Biochemist: The target is 2,4-dihydroxyhept-2-ene-1,7-dioic acid aldolase from the Patescibacteria group.

Target sequence: MILDIKTIFQKFSTWNRLKFKIHISCEKNIVYFKEREIWWCALGKNIGYEQNGKNEKFERPVLILKKFNKNLLWALPLTSKQKNNRFYYKIDYAERSYVIILSQIRTISSKRLLRKIRTLSKNDFINIQTYVKSFL

Starting minibinder: MSMRERLARHTAQVLARMMDKGEFTRREARQTVRGLRELPVFFRVFRPVVSELAREDPESEGLKILLELVNQ

Co-folded model of the target and the binder:
Amino acid sequence: MILDIKTIFQKFSTWNRLKFKIHISCEKNIVYFKEREIWWCALGKNIGYEQNGKNEKFERPVLILKKFNKNLLWALPLTSKQKNNRFYYKIDYAERSYVIILSQIRTISSKRLLRKIRTLSKNDFINIQTYVKSFL
Amino acid sequence: MSMRERLARHTAQVLARMMDKGEFTRREARQTVRGLRELPVFFRVFRPVVSELAREDPESEGLKILLELVNQ
């Protein structure tokens, strides 16, 4: 895995082509999203320990932390890998646990949003907002 | 670089890139900056970050617009 640089390069190249298609999308879709919602997001291939998207859509769930307008938002990525420190907020959904990574807040275009998963509880969202603001 | 500074830099870069591509208007940018002013501790970092980015890329109209807006 670490030894297969050609495979890594090809995944970055594939993402770059998809990213371009997302970027040049001329549809002015009215993507209605709200704070507290969790969405599949074309997060792509990123650097180091930053969260990547998975599968051919390079997608990962994100929590919408702050909406600036219909085009611009702050998002927090989710992972199924369990971590337990002040930068990780655990949530349960159905019979599975997920972790919101509070330290990897990103500014993204709403063009990256693919489809809504669900809406987080108000209590969890308020807690997350409080924790993130303590970092800012 | 702090998380606050990284967020400020990334937000400014994405916003400017969208404006340079015609996907974000000056009016929308003004509203965005107004919203960011509601986070005063963050905004104290955001403003000088925009200034730094504008110096690093003087060709970006989006960064020029952001620079004007954060200094109003």

Structural biologist: All the structures and binding outcomes we discuss are computed predictions, not measurements.

Biochemist: Take a binder variant with L to S at position 15, L to Y at position 36 and L to A at position 39. Is predicted binding better or worse?

Structural biologist: Worse, so the starting design remains our baseline. Its L15 rests against target L72, L36 against target F68 and W74, and L39 against W74. The variant has no reliable placement on the target. Disrupting this hydrophobic patch is the likely cause, though no single mutation can be blamed.

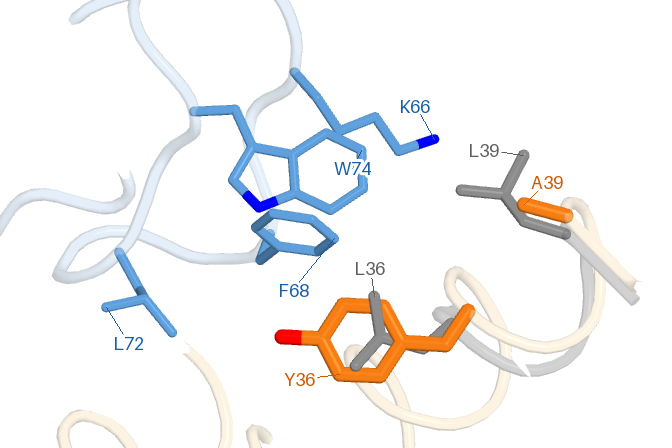
L to Y at position 36 and L to A at position 39 near target F68 and W74, with old side chains gray, new ones orange and target residues blue. Dashes in these pictures mark polar contacts in a single prediction; a bond that most other predictions lack is treated as absent in the text.

Biochemist: What's the outcome of K to T at position 21?

Structural biologist: A reduction in predicted binding. K21, in the binder's first helix, hydrogen-bonds to target H23. Threonine may be too short to reach it, but the variant's position is uncertain.

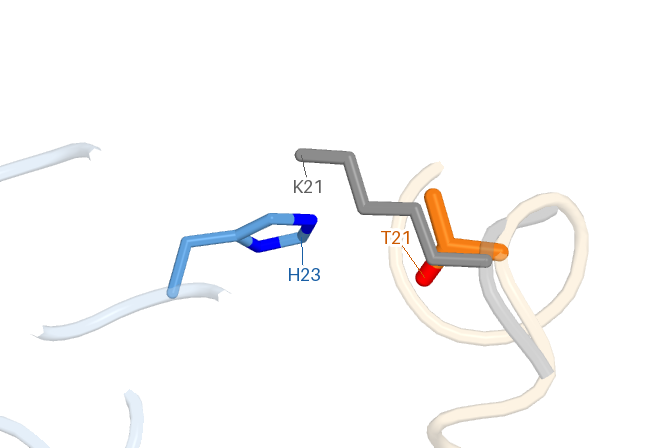
K to T at position 21, beside target H23.

Biochemist: Consider M to T at position 18. Does it raise, lower or preserve predicted binding?

Structural biologist: It lowers it. This first-helix methionine lies against target N71 and L72. No dependable complex emerges with threonine, whose short, polar side chain probably covers that surface poorly.

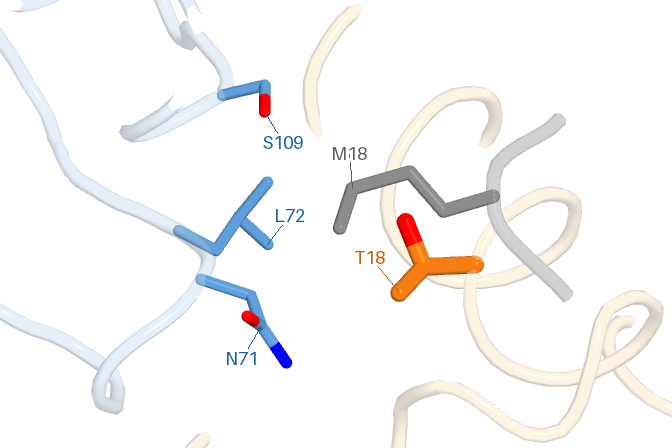
M to T at position 18, with target N71, L72 and S109.

Biochemist: What is the expected effect of F to H at position 24?

Structural biologist: It is expected to diminish binding. From a binder loop, F24 leans on target N69 and L72. Histidine's contacts can't be assigned, but its more polar ring may be a poorer partner for that leucine.

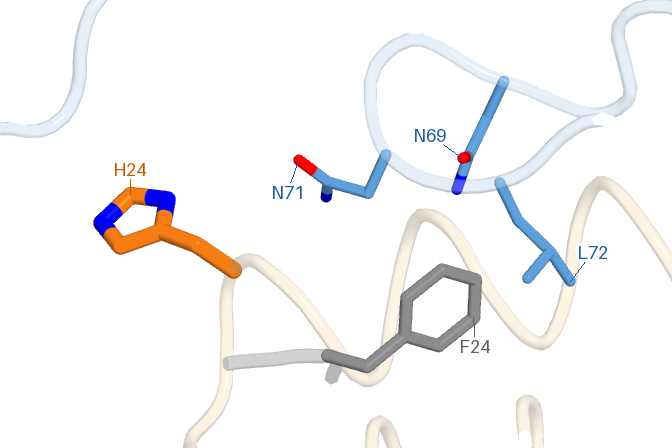
F to H at position 24, overlaid on the baseline pose near target N69 and L72.

Biochemist: Which way does L to R at position 7 shift affinity?

Structural biologist: Downward, by prediction. L7, on the binder's first helix, nestles among target W74, I105 and L136. The variant finds no convincing fit, plausibly because burying a charge among those hydrophobic groups is costly.

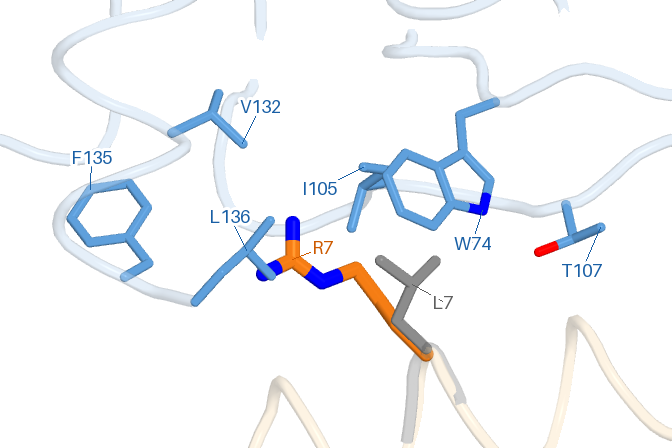
L to R at position 7, overlaid on the baseline pose near target W74, I105 and L136.

Biochemist: Is L to E at position 7 better or worse than the baseline?

Structural biologist: Worse; predicted binding drops, again without a clear placement. Both charges fare poorly, which suggests that the patch around target W74 and I105 prefers a nonpolar partner.

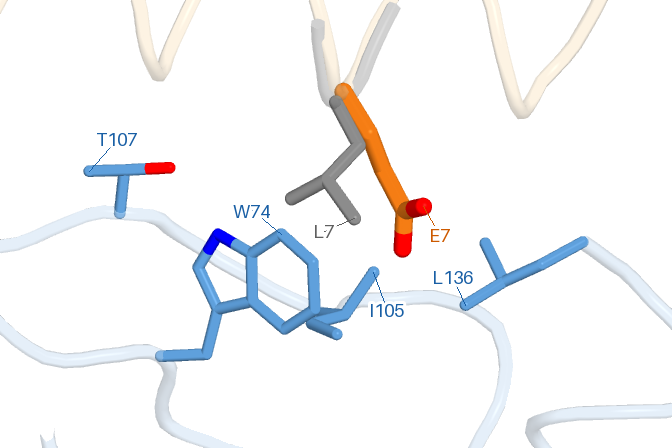
L to E at position 7, overlaid on the baseline pose near target W74 and I105.

Biochemist: What comes of M to I at position 3?

Structural biologist: A reduction in modelled binding. M3, early in the binder's first helix, touches target S103, I105 and F135. Isoleucine is also hydrophobic but branches near the backbone, so it may lack the necessary reach and flexibility. Its own contacts are uncertain.

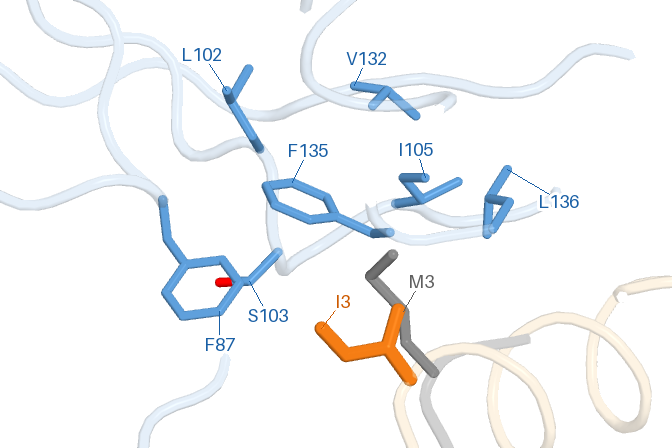
M to I at position 3, with target S103, I105 and F135.

Biochemist: Does M to W at position 3 raise, lower or preserve binding?

Structural biologist: It is predicted to lower it, and the binder's placement is unresolved. A bulky, rigid ring may not fit where methionine bends against target I105 and F135.

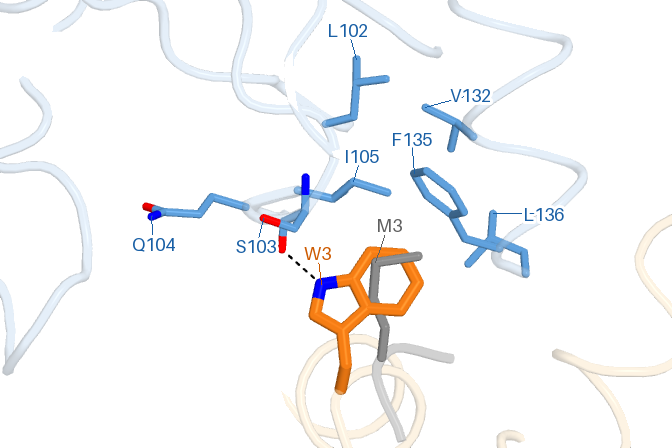
M to W at position 3, with target S103, I105 and F135.

Biochemist: What should I expect from F to V at position 42?

Structural biologist: Diminished binding in the model. F42, in the binder's third helix, meets target W74. Valine would give up both size and aromatic contact, a plausible explanation, though there is no trustworthy structure to confirm it.

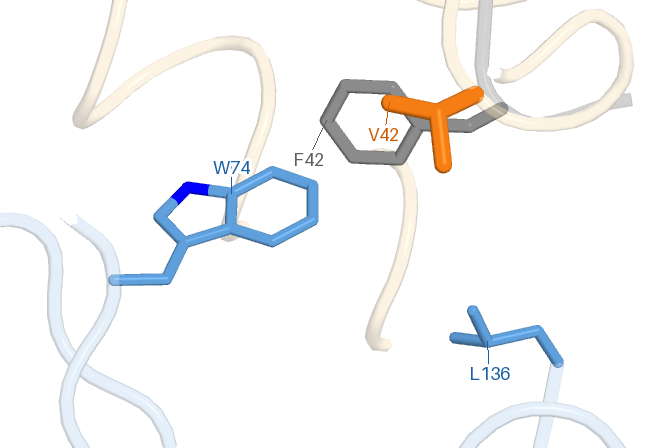
F to V at position 42, with target W74 and L136.

Biochemist: Predict the direction for L to W at position 7.

Structural biologist: Downward; computed affinity drops. Leucine's contacts with target W74, I105 and L136 give way to an uncertain arrangement. Tryptophan is probably too large, so hydrophobicity alone seems insufficient here.

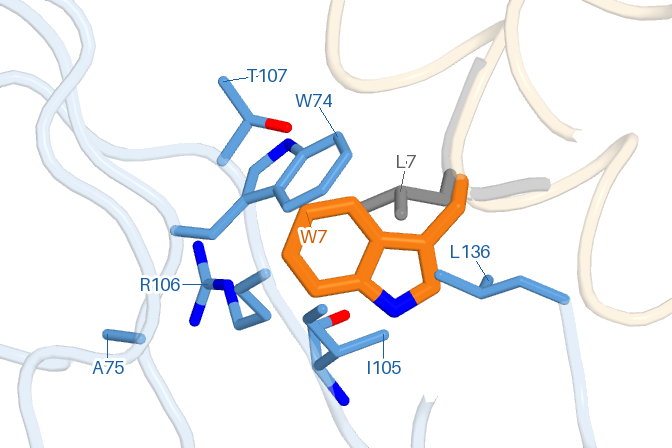
L to W at position 7, overlaid on the baseline pose near target W74, I105 and L136.

Biochemist: With T to S at position 11, does the variant bind the target more or less tightly than the baseline?

Structural biologist: Less tightly, as modelled. This first-helix threonine hydrogen-bonds to target W74 and T107. Serine keeps the hydroxyl, yet the variant can't be placed reliably. Threonine's methyl group may help orient that hydroxyl or fill the space beside it.

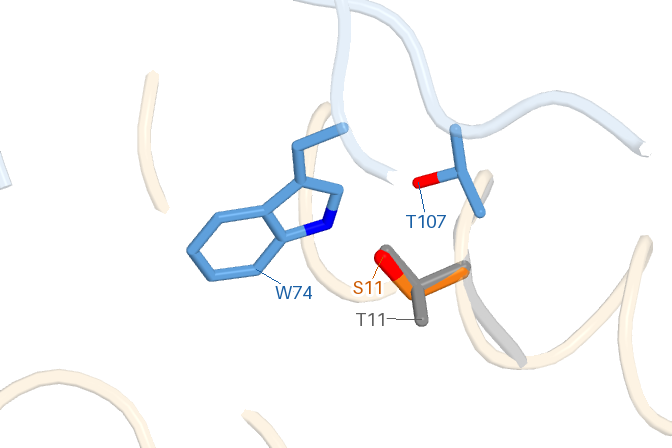
T to S at position 11, overlaid on the baseline pose near target W74 and T107.

Biochemist: What's the outcome of combining T to M at position 11, L to I at position 39 and V to I at position 41?

Structural biologist: A predicted reduction, with no settled complex. In the baseline, binder T11 and the loop residue L39 both engage target W74, while binder V41 only grazes target L136. Losing the threonine hydroxyl could matter, but these mutations aren't separated.

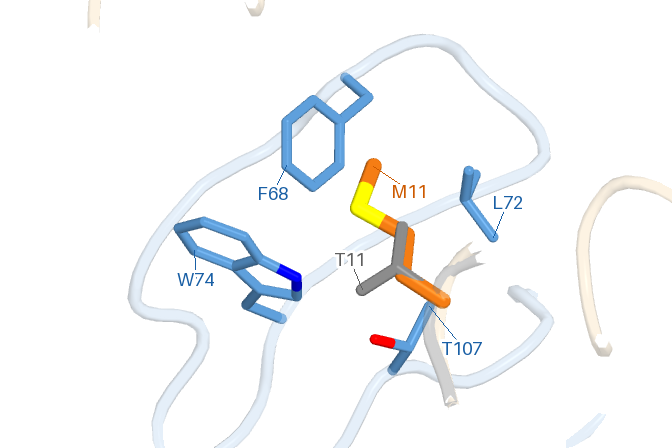
T to M at position 11, overlaid on the baseline pose near target W74 and T107.

Biochemist: Consider L to I at position 15. Does it raise, lower or preserve binding?

Structural biologist: It raises predicted binding greatly, and this variant becomes the baseline. Either side chain reaches from the first helix to target L72. Elsewhere, binder E23 gains a hydrogen bond to target H23, and binder T32 and the E28 backbone gain hydrogen bonds to target N69, while binder M18 loses touch with target N71. The different branching may seat the binder so that those polar groups can pair.

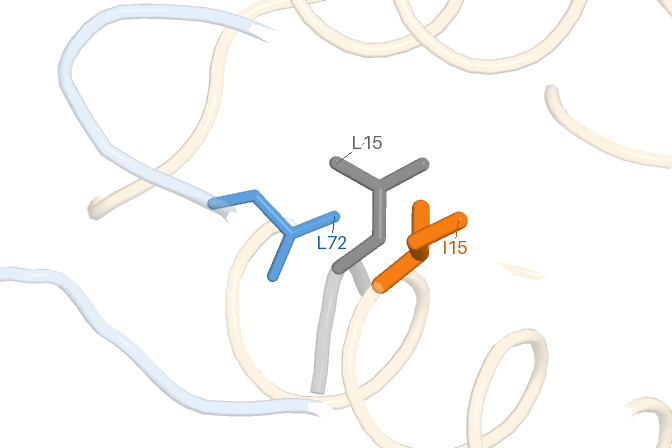
L to I at position 15, beside target L72.

Biochemist: What is the expected effect of H to S at position 10?

Structural biologist: It is expected to enhance binding, and joins I15 in the baseline. This first-helix histidine simply rests against target T107, whereas serine hydrogen-bonds to it, perhaps because a small side chain allows a closer approach. Binder M3 also shifts from target S103 toward I105 and L136, and binder V14 gains contact with target L72. In exchange, binder R4 loses its hydrogen bond to the target's L136 backbone, and binder T11 its packing against T107.

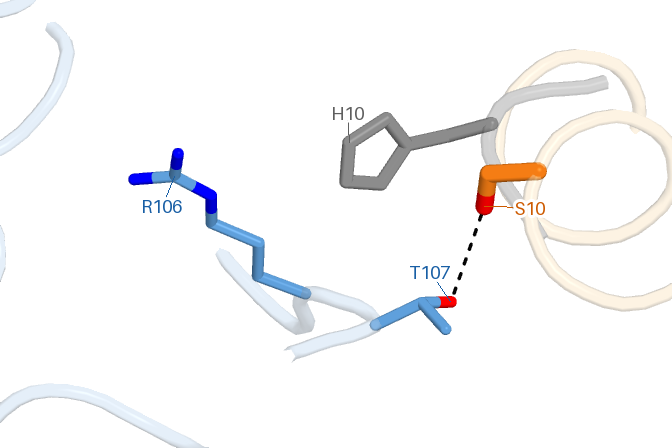
H to S at position 10, with target R106 and T107.

Biochemist: Which way does L to I at position 7 move affinity?

Structural biologist: Sharply downward in the prediction, so the baseline keeps leucine. Isoleucine still meets target W74 and I105 but misses L136, and binder M3 slips from target I105 and L136 toward S103. In this setting, the changed shape appears to loosen the hydrophobic cluster.

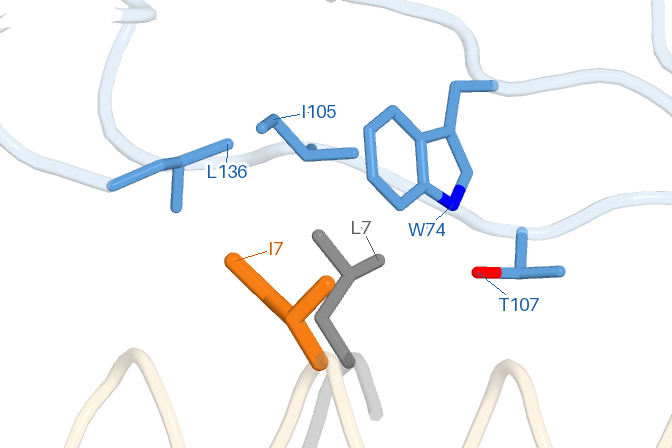
L to I at position 7, with target W74, I105 and L136.

Biochemist: Is S to Q at position 10 better or worse than the baseline?

Structural biologist: Far worse; predicted binding drops. Glutamine touches target T107 without serine's hydrogen bond, and binder M3 trades target L136 for S103. Like histidine, glutamine may be too large to sit well here.

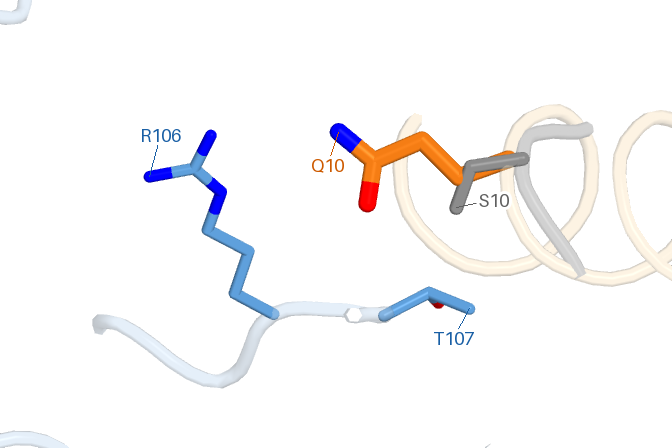
S to Q at position 10, with target R106 and T107.

Biochemist: What comes of R to Q at position 4, L to M at position 39 and F to M at position 42 together?

Structural biologist: A large reduction in predicted binding. On the first helix, glutamine keeps arginine's hydrogen bond to the target's F135 backbone and its contact with L136. Binder M39 still meets target W74 but swaps K133 for L136. Binder M42 stays against target L136 and adds a backbone hydrogen bond to it, yet loses W74. Binder M3 again trades target L136 for S103. Losing the aromatic ring would fit the earlier valine result, but the blame could be shared.

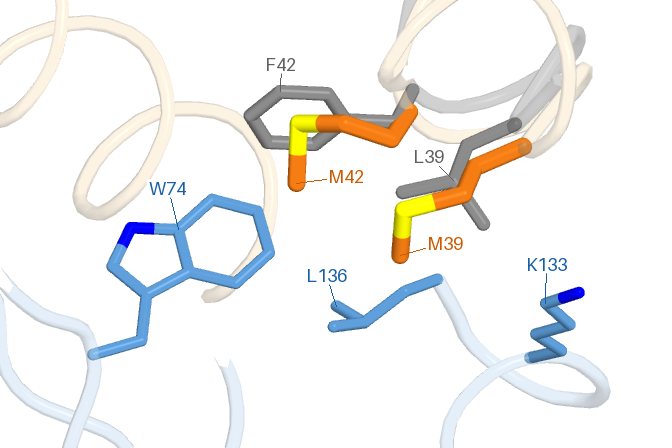
L to M at position 39 and F to M at position 42, with target W74, K133 and L136.

Biochemist: Consider L to I at position 7, F to L at position 24 and D to N at position 57. Do they raise, lower or preserve binding?

Structural biologist: They raise predicted binding, and all three enter the baseline. Binder I7 again misses target L136. Binder L24 keeps target L72 but gives up F68 and N69, and loop position 57 makes no lasting contact either way. Binder T11 gains packing against target T107, and binder M18 against target S109. Meanwhile, binder S10 loses its hydrogen bond, and M3 slips toward target S103 as before. These contacts don't explain why a mutation so unfavorable alone is part of an improvement here.

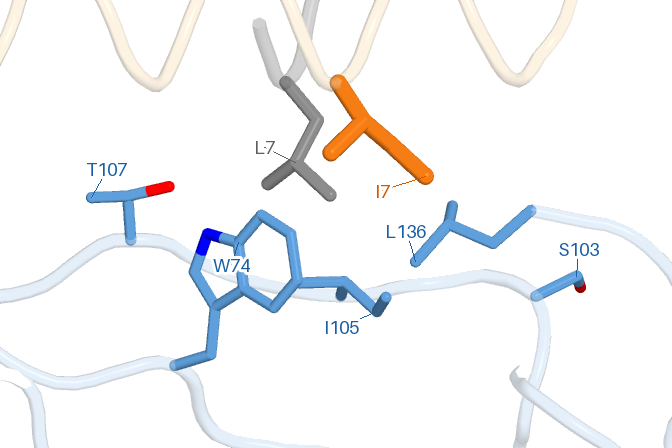
L to I at position 7, with target W74, S103, I105 and L136.

Biochemist: What should I expect from T to L at position 11, M to S at position 18 and V to A at position 70?

Structural biologist: Greatly diminished predicted binding, with no credible placement, so the baseline stands. Leucine cannot make binder T11's hydrogen bonds to target W74 and T107, and serine is unlikely to span target N71, L72 and S109 as binder M18 does. V70, in the binder's fourth helix, has no consistent target contact. The first two are the likelier causes, though neither is isolated.

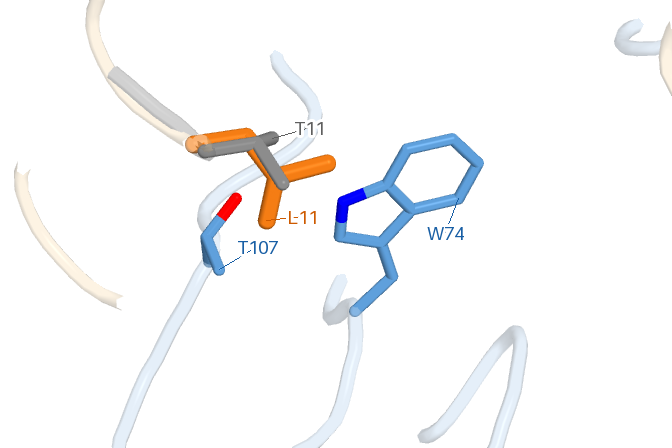
T to L at position 11, overlaid on the baseline pose near target W74 and T107.

Biochemist: Which design comes out best overall?

Structural biologist: The one carrying L to I at positions 7 and 15, H to S at position 10, F to L at position 24 and D to N at position 57. It is predicted to bind far better than the start, with a confidently modelled interface.

Its sequence: MSMRERIARSTAQVIARMMDKGELTRREARQTVRGLRELPVFFRVFRPVVSELARENPESEGLKILLELVNQ

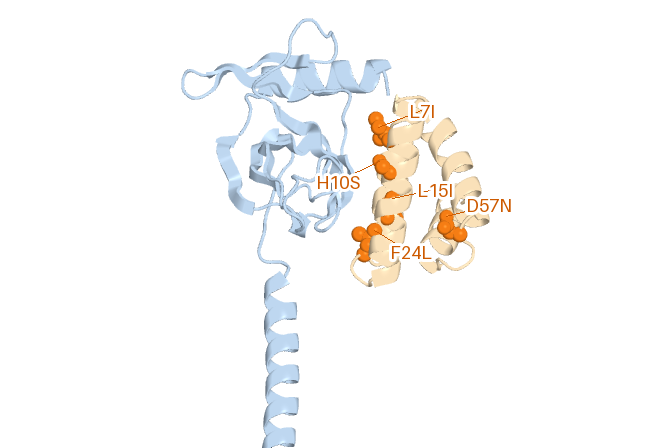
The whole final complex, with the target pale blue, the binder pale orange and side chains that differ from the start as orange spheres.

Biochemist: So what does this target want from a binder?

Structural biologist: The predictions favor well-fitted hydrophobic cover over target F68, L72, W74, I105 and L136. On the binder, that means isoleucine at 15, leucines at 36 and 39, phenylalanine at 42, and flexible methionines at 3 and 18. Position 7 suits a medium aliphatic side chain, with isoleucine favored only alongside L24 and N57.

They also favor threonine at 11 for hydrogen bonds to target W74 and T107, a small serine at 10, and lysine over threonine at 21. In the best model, binder E28 and T32 hydrogen-bond to target N69, and binder E38 forms a salt bridge with target K66.

They argue against charge or great bulk at 7, isoleucine or tryptophan at 3, larger residues at 10, replacing threonine at 11, shortening 18, histidine at 24, and removing the ring at 42.